Student: The target is a CUB domain-containing protein from Cylicocyclus nassatus: MGGYPNPRDCSKCICPDGYGGRLCDEKPSGCGEVYRAKSKVQILEQDFGESGEESDDFIKCTFWIKADKGRKIEIRLKDAVAEVTSDSGCVFAGVEIKLQKDQLLTGYRFCTKQGGEDKVFVSKTDTVPVILYRSMGMVMATLEYRMI

The starting binder is this nanobody: QVQLQESGGGLVQAGGSLTLSCAVSGLTSSIRRNGWFRQAPGKEREFVAAIHVRFGSTYYTDSVKGRFTISRDNAKNTVFLQMNSLKPEDTAVYYCAADNKKSIQLLYSEDGYPYWGQGTQVTVSS

Predicted structure:
């Protein structure tokens, strides 16, 4: 079955990153939207956080790109960049794109300005969480997407 | 309020270069993106280029990639469009645009931008 992980009904469970609701089958509440992927290319550019802002914990803004059941999603990463970076990867802020069939796994993470050619991905699922996360500063993502 | 004023348009021969400028004034600290659009006679206004103010990320329509460069001088609140290797099909009125929203789904569409300049004519002769 090449579907989504089946969430459990659990009033005390913690959902995987990018998932929320009582059954872990919804976008997390709060920041973010659900966008339907269509056959034509669509674009999203999202800023998250403010310059100079700092938090003890990661603050997140989660978007779902959602295709028709069983269809895949092509994502072209135009840019994904954080104001505050580190030699040790995306430890202060970044953009996570969860493309794999097993949604318990951490997705691909980006936080430096994308140069050269765009990175293009094809999802293993019909729903792709895109998580903008930060503990310091601002982060931005720009994605083109379509259902295939 | 945000006001935009383009300049630098004119007549240029094919293969030539031209730099457009856009002075941004008013509540400039709220601007998150700037864009350039163009409208050829009898056609709809079309996306040319956009730049993210904070991060400098740039985006271009396919027909101008490698020939046009958008840039911004944040200290002067001025947006530029460097146009090289100009072709007759680049002939249009060029408009500067600005957006102040955290999220934009219409980055490539005029409908995504609330603020506009008056336009500057670019004519490319063969």
């Amino acid at each position: 079955m090449g579907g989504y992980p089946n969430p459990r009904d659990c009033s005390k469970c913690i959902c995987p990153d990018g998932y929320g609701g009582r059954l872990c089958d919804e976008k997390p509440s709060g920041c973010g939207e659900v966008y339907r992927a269509k056959s034509k290319v669509q674009i999203l550019e999202q800023d998250f956080g403010e310059s100079g802002e700092e938090s003890d914990d990661f603050i997140k803004c989660t978007f779902w790109i959602k295709a028709d059941k069983g269809r895949k999603i092509e994502i072209r990463l135009k840019d994904a960049v954080a104001e505050v970076t580190s030699d040790s990867g995306c430890v202060f802020a970044g953009v996570e794109i969860k493309l794999q069939k097993d949604q318990l796994l951490t997705g691909y993470r980006f936080c430096t300005k994308q140069g050269g050619e765009d990175k293009v991905f094809v999802s293993k699922t019909d729903t792709v969480p895109v998580i903008l996360y930060r503990s310091m500063g601002m982060v931005m993502a720009t994605l083109e997407y379509r259902m295939i | 309020q945000v006001q935009l004023q383009e300049s630098g348009g004119g007549l240029v021969q094919a293969g030539g270069s031209l730099t457009l400028s856009c002075a941004v004034s008013g509540l400039t600290s709220s601007i998150r993106r700037n864009g350039w659009f163009r409208q050829a006679p009898g056609k709809e206004r079309e996306f040319v280029a956009a730049i993210h103010v904070r991060f400098g990320s740039t985006y271009y329509t396919d027909s101008v990639k490698g020939r046009f460069t958008i840039s911004r001088d944040n200290a002067k609140n001025t947006v530029f469009l460097q146009m090289n290797s100009l072709k007759p099909e680049d002939t249009a009125v060029y408009y500067c645009a600005a957006d102040n929203k955290k999220s934009i789904q219409l980055l490539y569409s005029e409908d995504g931008y609330p603020y506009w300049g008056q336009g500057t004519q670019v004519t490319v002769s063969s």

Where do they meet?

Tutor: Mostly on target strands rich in acidic residues. Numbering sequentially along each chain, the binder's CDR1 arginines, R32 and R33, form salt bridges among target E45, D47 and E50. CDR2 covers a patch around target V81 and M140, while CDR3 pairs its backbone with target E45 and D47. All structures and outcomes here are model predictions, untested by experiment. Each mutant is compared with the template, the best design so far.

Student: What happens with binder mutations F55S and L107D?

Tutor: Computed binding goes down sharply, and no reliable complex emerges. In the template, F55 in CDR2 lies against target V81, A82, E83, M138, V139 and M140, and L107 in CDR3 rests on target I43. Serine is probably too small for that largely hydrophobic patch, and aspartate too polar for I43.

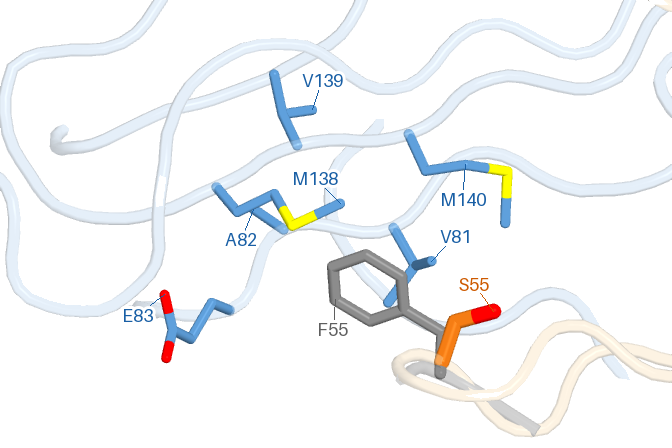
F55S overlaid on the template's pose near target V81, M138 and M140, with the old side chain gray, the new one orange and target residues blue. Throughout, dashed lines are the polar contacts of just the one model drawn; the text goes by what most predictions agree on, which may be fewer bonds.

Student: And Y59N with Y108R?

Tutor: This is expected to be a much weaker binder, with no dependable placement. Y59 in CDR2 hydrogen-bonds to target E45 and T142 and leans on K78. Y108 in CDR3 touches target I43 and hydrogen-bonds to E144. Both offer a ring with a polar tip, which neither replacement reproduces.

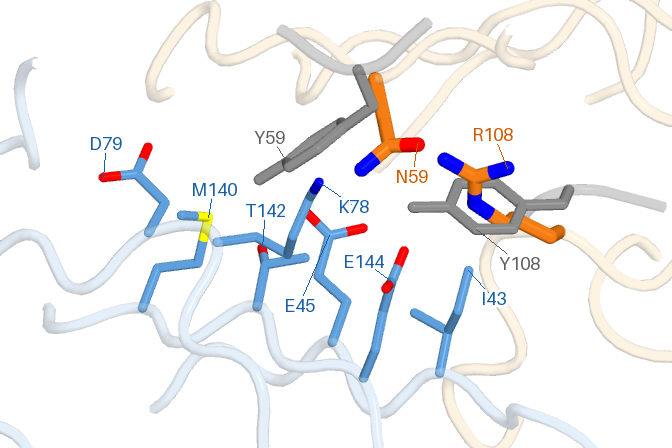
Y59N and Y108R near target I43, E45, K78, T142 and E144.

Student: What about L107V and Y108F?

Tutor: They are predicted to be strongly deleterious, leaving the pose uncertain. Valine may fall short of target I43, and phenylalanine lacks the hydroxyl that bonds to E144. Their separate effects are unknown.

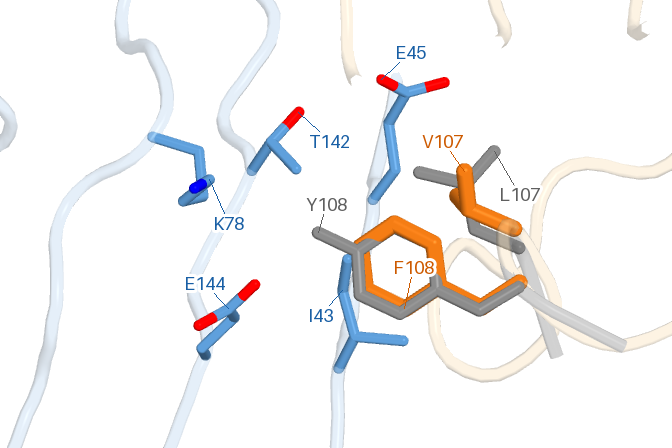
Y108F and L107V overlaid on the template's pose near target I43 and E144.

Student: How does F55Y fare with I104L?

Tutor: The pair is computed to be very unfavorable, without a trustworthy pose. Tyrosine brings a hydroxyl to F55's mostly nonpolar patch. I104 in CDR3 rests against target E45 and pairs with its backbone, and leucine removes the beta-branching that suits such an extended chain. Either change could matter.

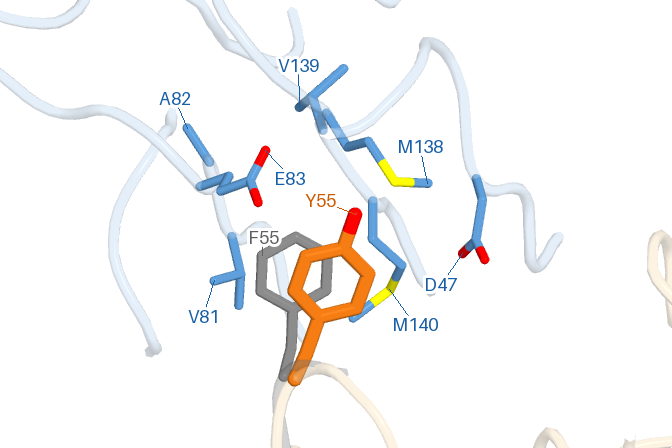
F55Y near target V81, A82, M138 and M140.

Student: Suppose F55S is combined with Y108F?

Tutor: Computed binding drops steeply, and the nanobody has no clear placement. It gives up both the ring over target V81 and M140 and the hydroxyl facing E144. Neither mutation appears alone, so the blame cannot be divided.

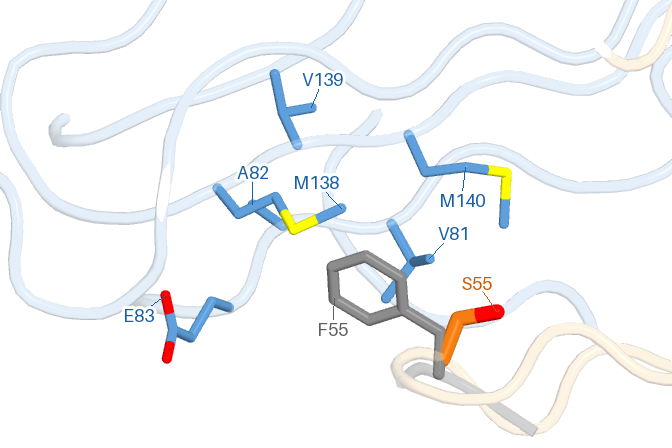
F55S overlaid on the template's pose near target V81, V139 and M140.

Student: What do K102R and Y108G do?

Tutor: The mutant is expected to be a weaker binder. In CDR3, R102 keeps the lysine's salt bridge to target E50, but its backbone bonds to Q46 instead of D47. G108 loses target I43 and E144, and binder Y59 gains contact with I43 while losing its bond to E45. A pose survives without Y108's side chain, so the missing hydroxyl alone probably cannot explain the Y108F mutants.

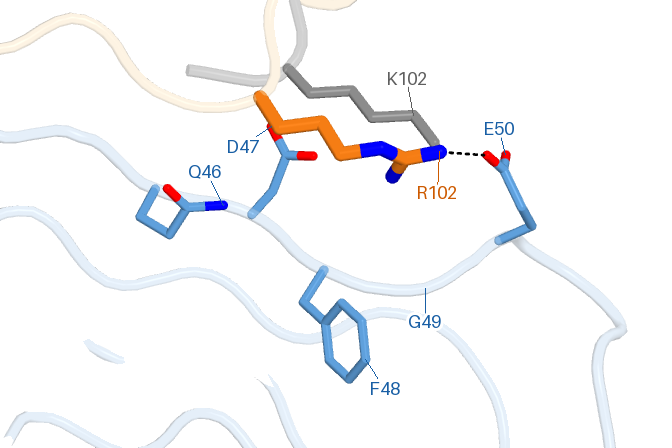
K102R near target Q46, D47 and E50.

Student: How about F55M and S57K?

Tutor: Together they are predicted to be highly deleterious, and no convincing complex forms. Methionine is hydrophobic but lacks F55's flat face. S57 in CDR2 hydrogen-bonds to target D79; lysine could complement that charge, but may be too long for the spot.

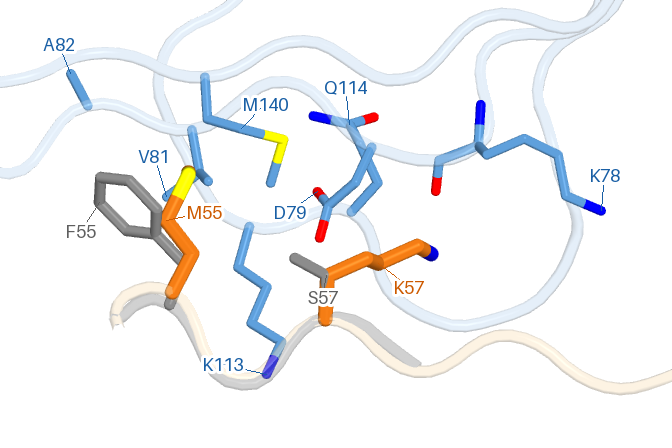
F55M and S57K overlaid on the template's pose near target D79, V81 and M140.

Student: And S57R with I104R?

Tutor: Computed binding goes down. R57 forms a salt bridge with target D79 and reaches Q114, G115 and M140, but the backbone bonds from binder F55 and G56 to target K113 disappear, F55 switching to Q114. R104 loses the pairing with target E45, and binder R33 lets go of D47. The new salt bridge apparently cannot offset these losses.

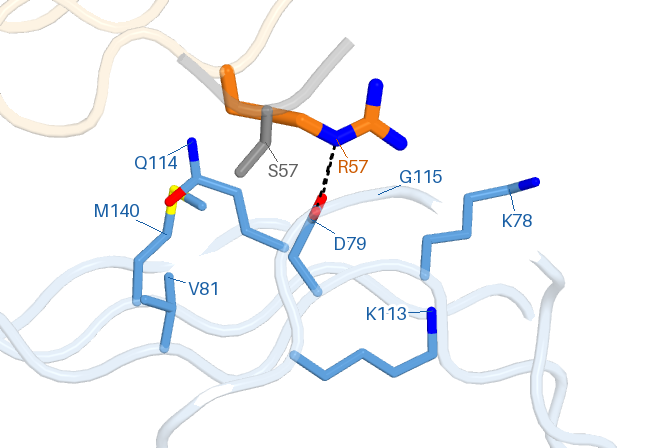
S57R near target D79, K113, Q114 and M140.

Student: What comes of S103Y and I104H?

Tutor: That combination is computed to be unfavorable. In CDR3, Y103 trades serine's hydrogen bond to target Q46 for contact with C31, Q46 and C61. H104 keeps the backbone pairing with target E45 but no longer rests against it, and binder Q105 gains a bond to target Y145. Broader contact may not make up for the bond to Q46.

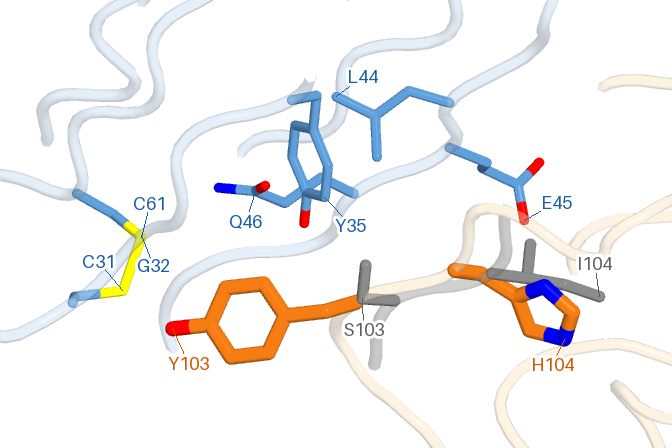
S103Y and I104H near target C31, E45, Q46 and C61.

Student: What about S103T and L106N?

Tutor: This is expected to be a much stronger binder, and it becomes the template. T103 keeps the hydrogen bond to target Q46 and now nestles against it too, plausibly through its extra methyl group. L106 has no consistent target contact, and N106 only grazes I43. Threonine offers the clearer explanation, but the credit belongs to the pair.

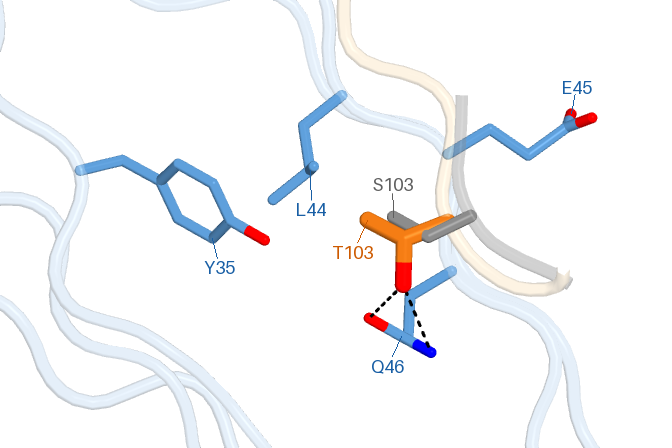
S103T near target Y35, L44, E45 and Q46.

Student: On that template, how do I104V and S109D fare?

Tutor: They are predicted to be beneficial, and both carry into the new template. V104 retains the backbone pairing with target E45, although neither it nor binder R33 now presses against that residue. Position 109 in CDR3 stays clear of the target either way. The contacts do not explain the gain.

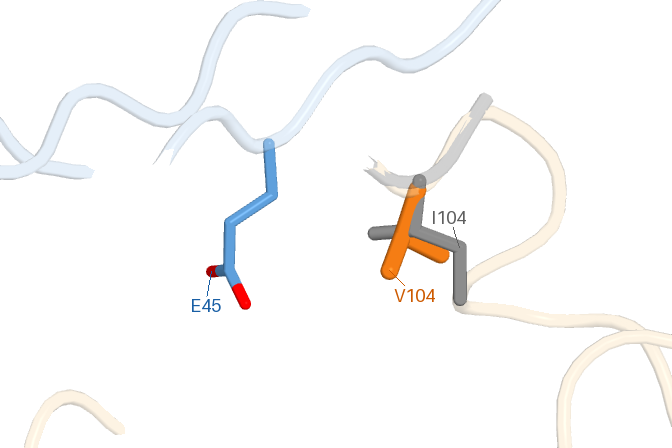
I104V beside target E45.

Student: And S57P with K102R?

Tutor: Computed binding falls a long way. P57 touches target D79 and M140 but cannot donate serine's hydrogen bond. R102 keeps the lysine's contacts and adds a salt bridge to target D47 and a bond to G49's backbone. Meanwhile, binder R33 loses its bridge to D47 and binder H52 its close fit there, so the arginine may just displace existing partners.

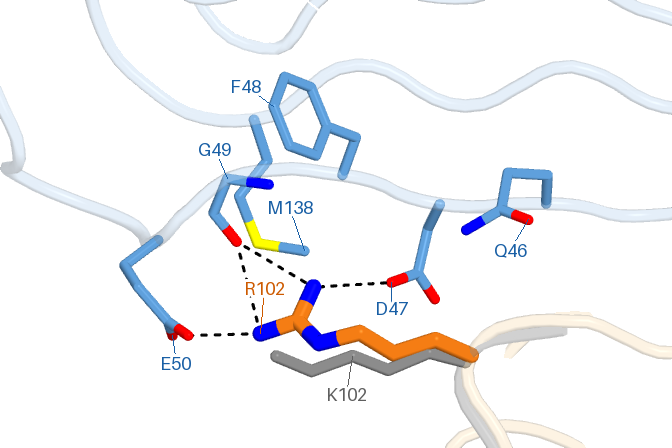
K102R near target D47, G49 and E50.

Student: What happens with S57A and Q105L?

Tutor: The result is expected to be a far weaker binder. A57 still touches target D79, without the hydrogen bond. L105 in CDR3 lies against target Y35, as glutamine does. The missing serine hydroxyl is the likelier cause, though losing the glutamine's polarity could contribute.

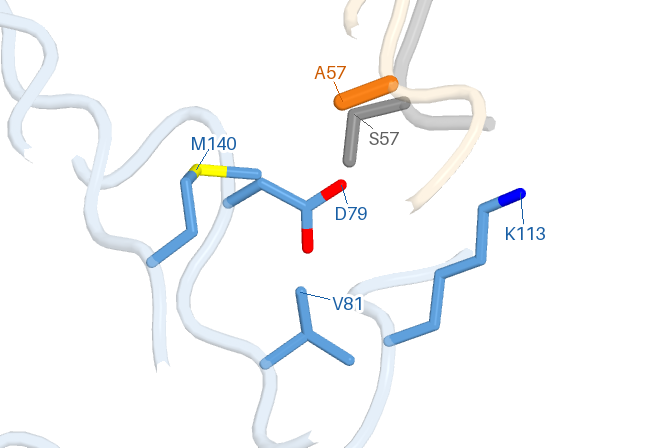
S57A near target D79, V81, K113 and M140.

Student: How about R33K and S57W?

Tutor: These are computed to be very unfavorable, with no credible pose. R33 bridges target E45 and D47, which lysine's single amino group may struggle to do. Tryptophan puts a bulky ring where serine's small hydroxyl meets target D79.

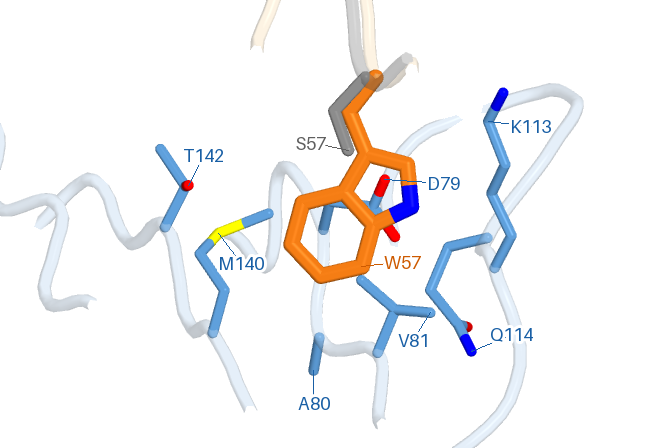
S57W overlaid on the template's pose near target D79, V81 and M140.

Student: And R32K with V104L?

Tutor: The pair is predicted to be severely deleterious. R32 forms salt bridges with target D47 and E50, whereas K32 merely brushes D47. L104 preserves the backbone pairing with target E45, and binder R33 and L107 gain contact there. The lost bridges seem the main cost, although leucine at 104 is now in two poorly performing mutants.

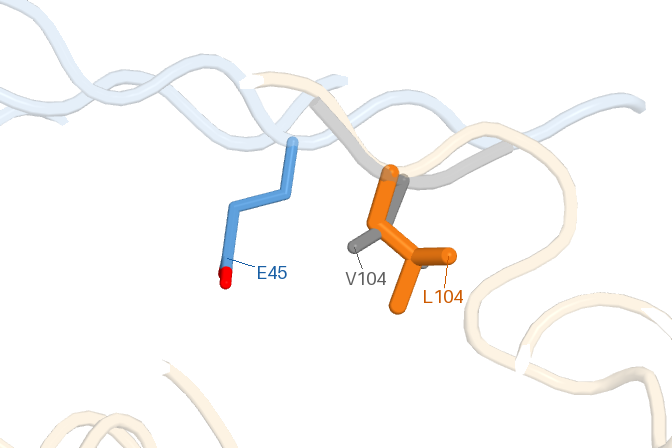
V104L beside target E45.

Student: Which design comes out best overall?

Tutor: The one carrying S103T, I104V, L106N and S109D, all in CDR3. Its interface is modelled with confidence, and it is expected to bind much more strongly than the start: QVQLQESGGGLVQAGGSLTLSCAVSGLTSSIRRNGWFRQAPGKEREFVAAIHVRFGSTYYTDSVKGRFTISRDNAKNTVFLQMNSLKPEDTAVYYCAADNKKTVQNLYDEDGYPYWGQGTQVTVSS

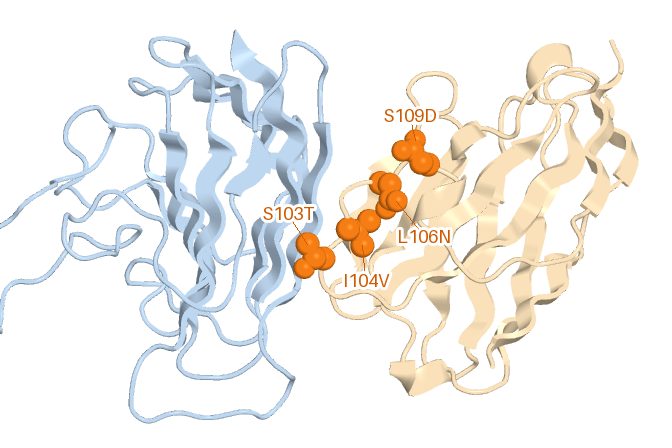
The whole final complex, with the target pale blue, the binder pale orange and side chains that differ from the start as orange spheres.

Student: So what does this target want from a binder?

Tutor: The predictions favor arginines at binder positions 32 and 33 and lysine at 102, facing the acidic cluster of target E45, D47 and E50, with H52 also bonding to D47. They favor phenylalanine at 55 on the hydrophobic patch, a small hydroxyl at 57 for target D79, and tyrosines at 59 and 108 for target T142 and E144.

In CDR3, they favor small beta-branched residues along the target strand: threonine at 103 for Q46 and valine at 104 pairing with E45's backbone. Q105 and L107 cover target Y35 and I43, while polar N106 and D109 are accommodated with little or no contact.

They argue against replacing F55 or S57, putting large side chains at 103 or 104, and treating lysine and arginine as interchangeable. Since every mutant carries two mutations, these single-position preferences remain inferences.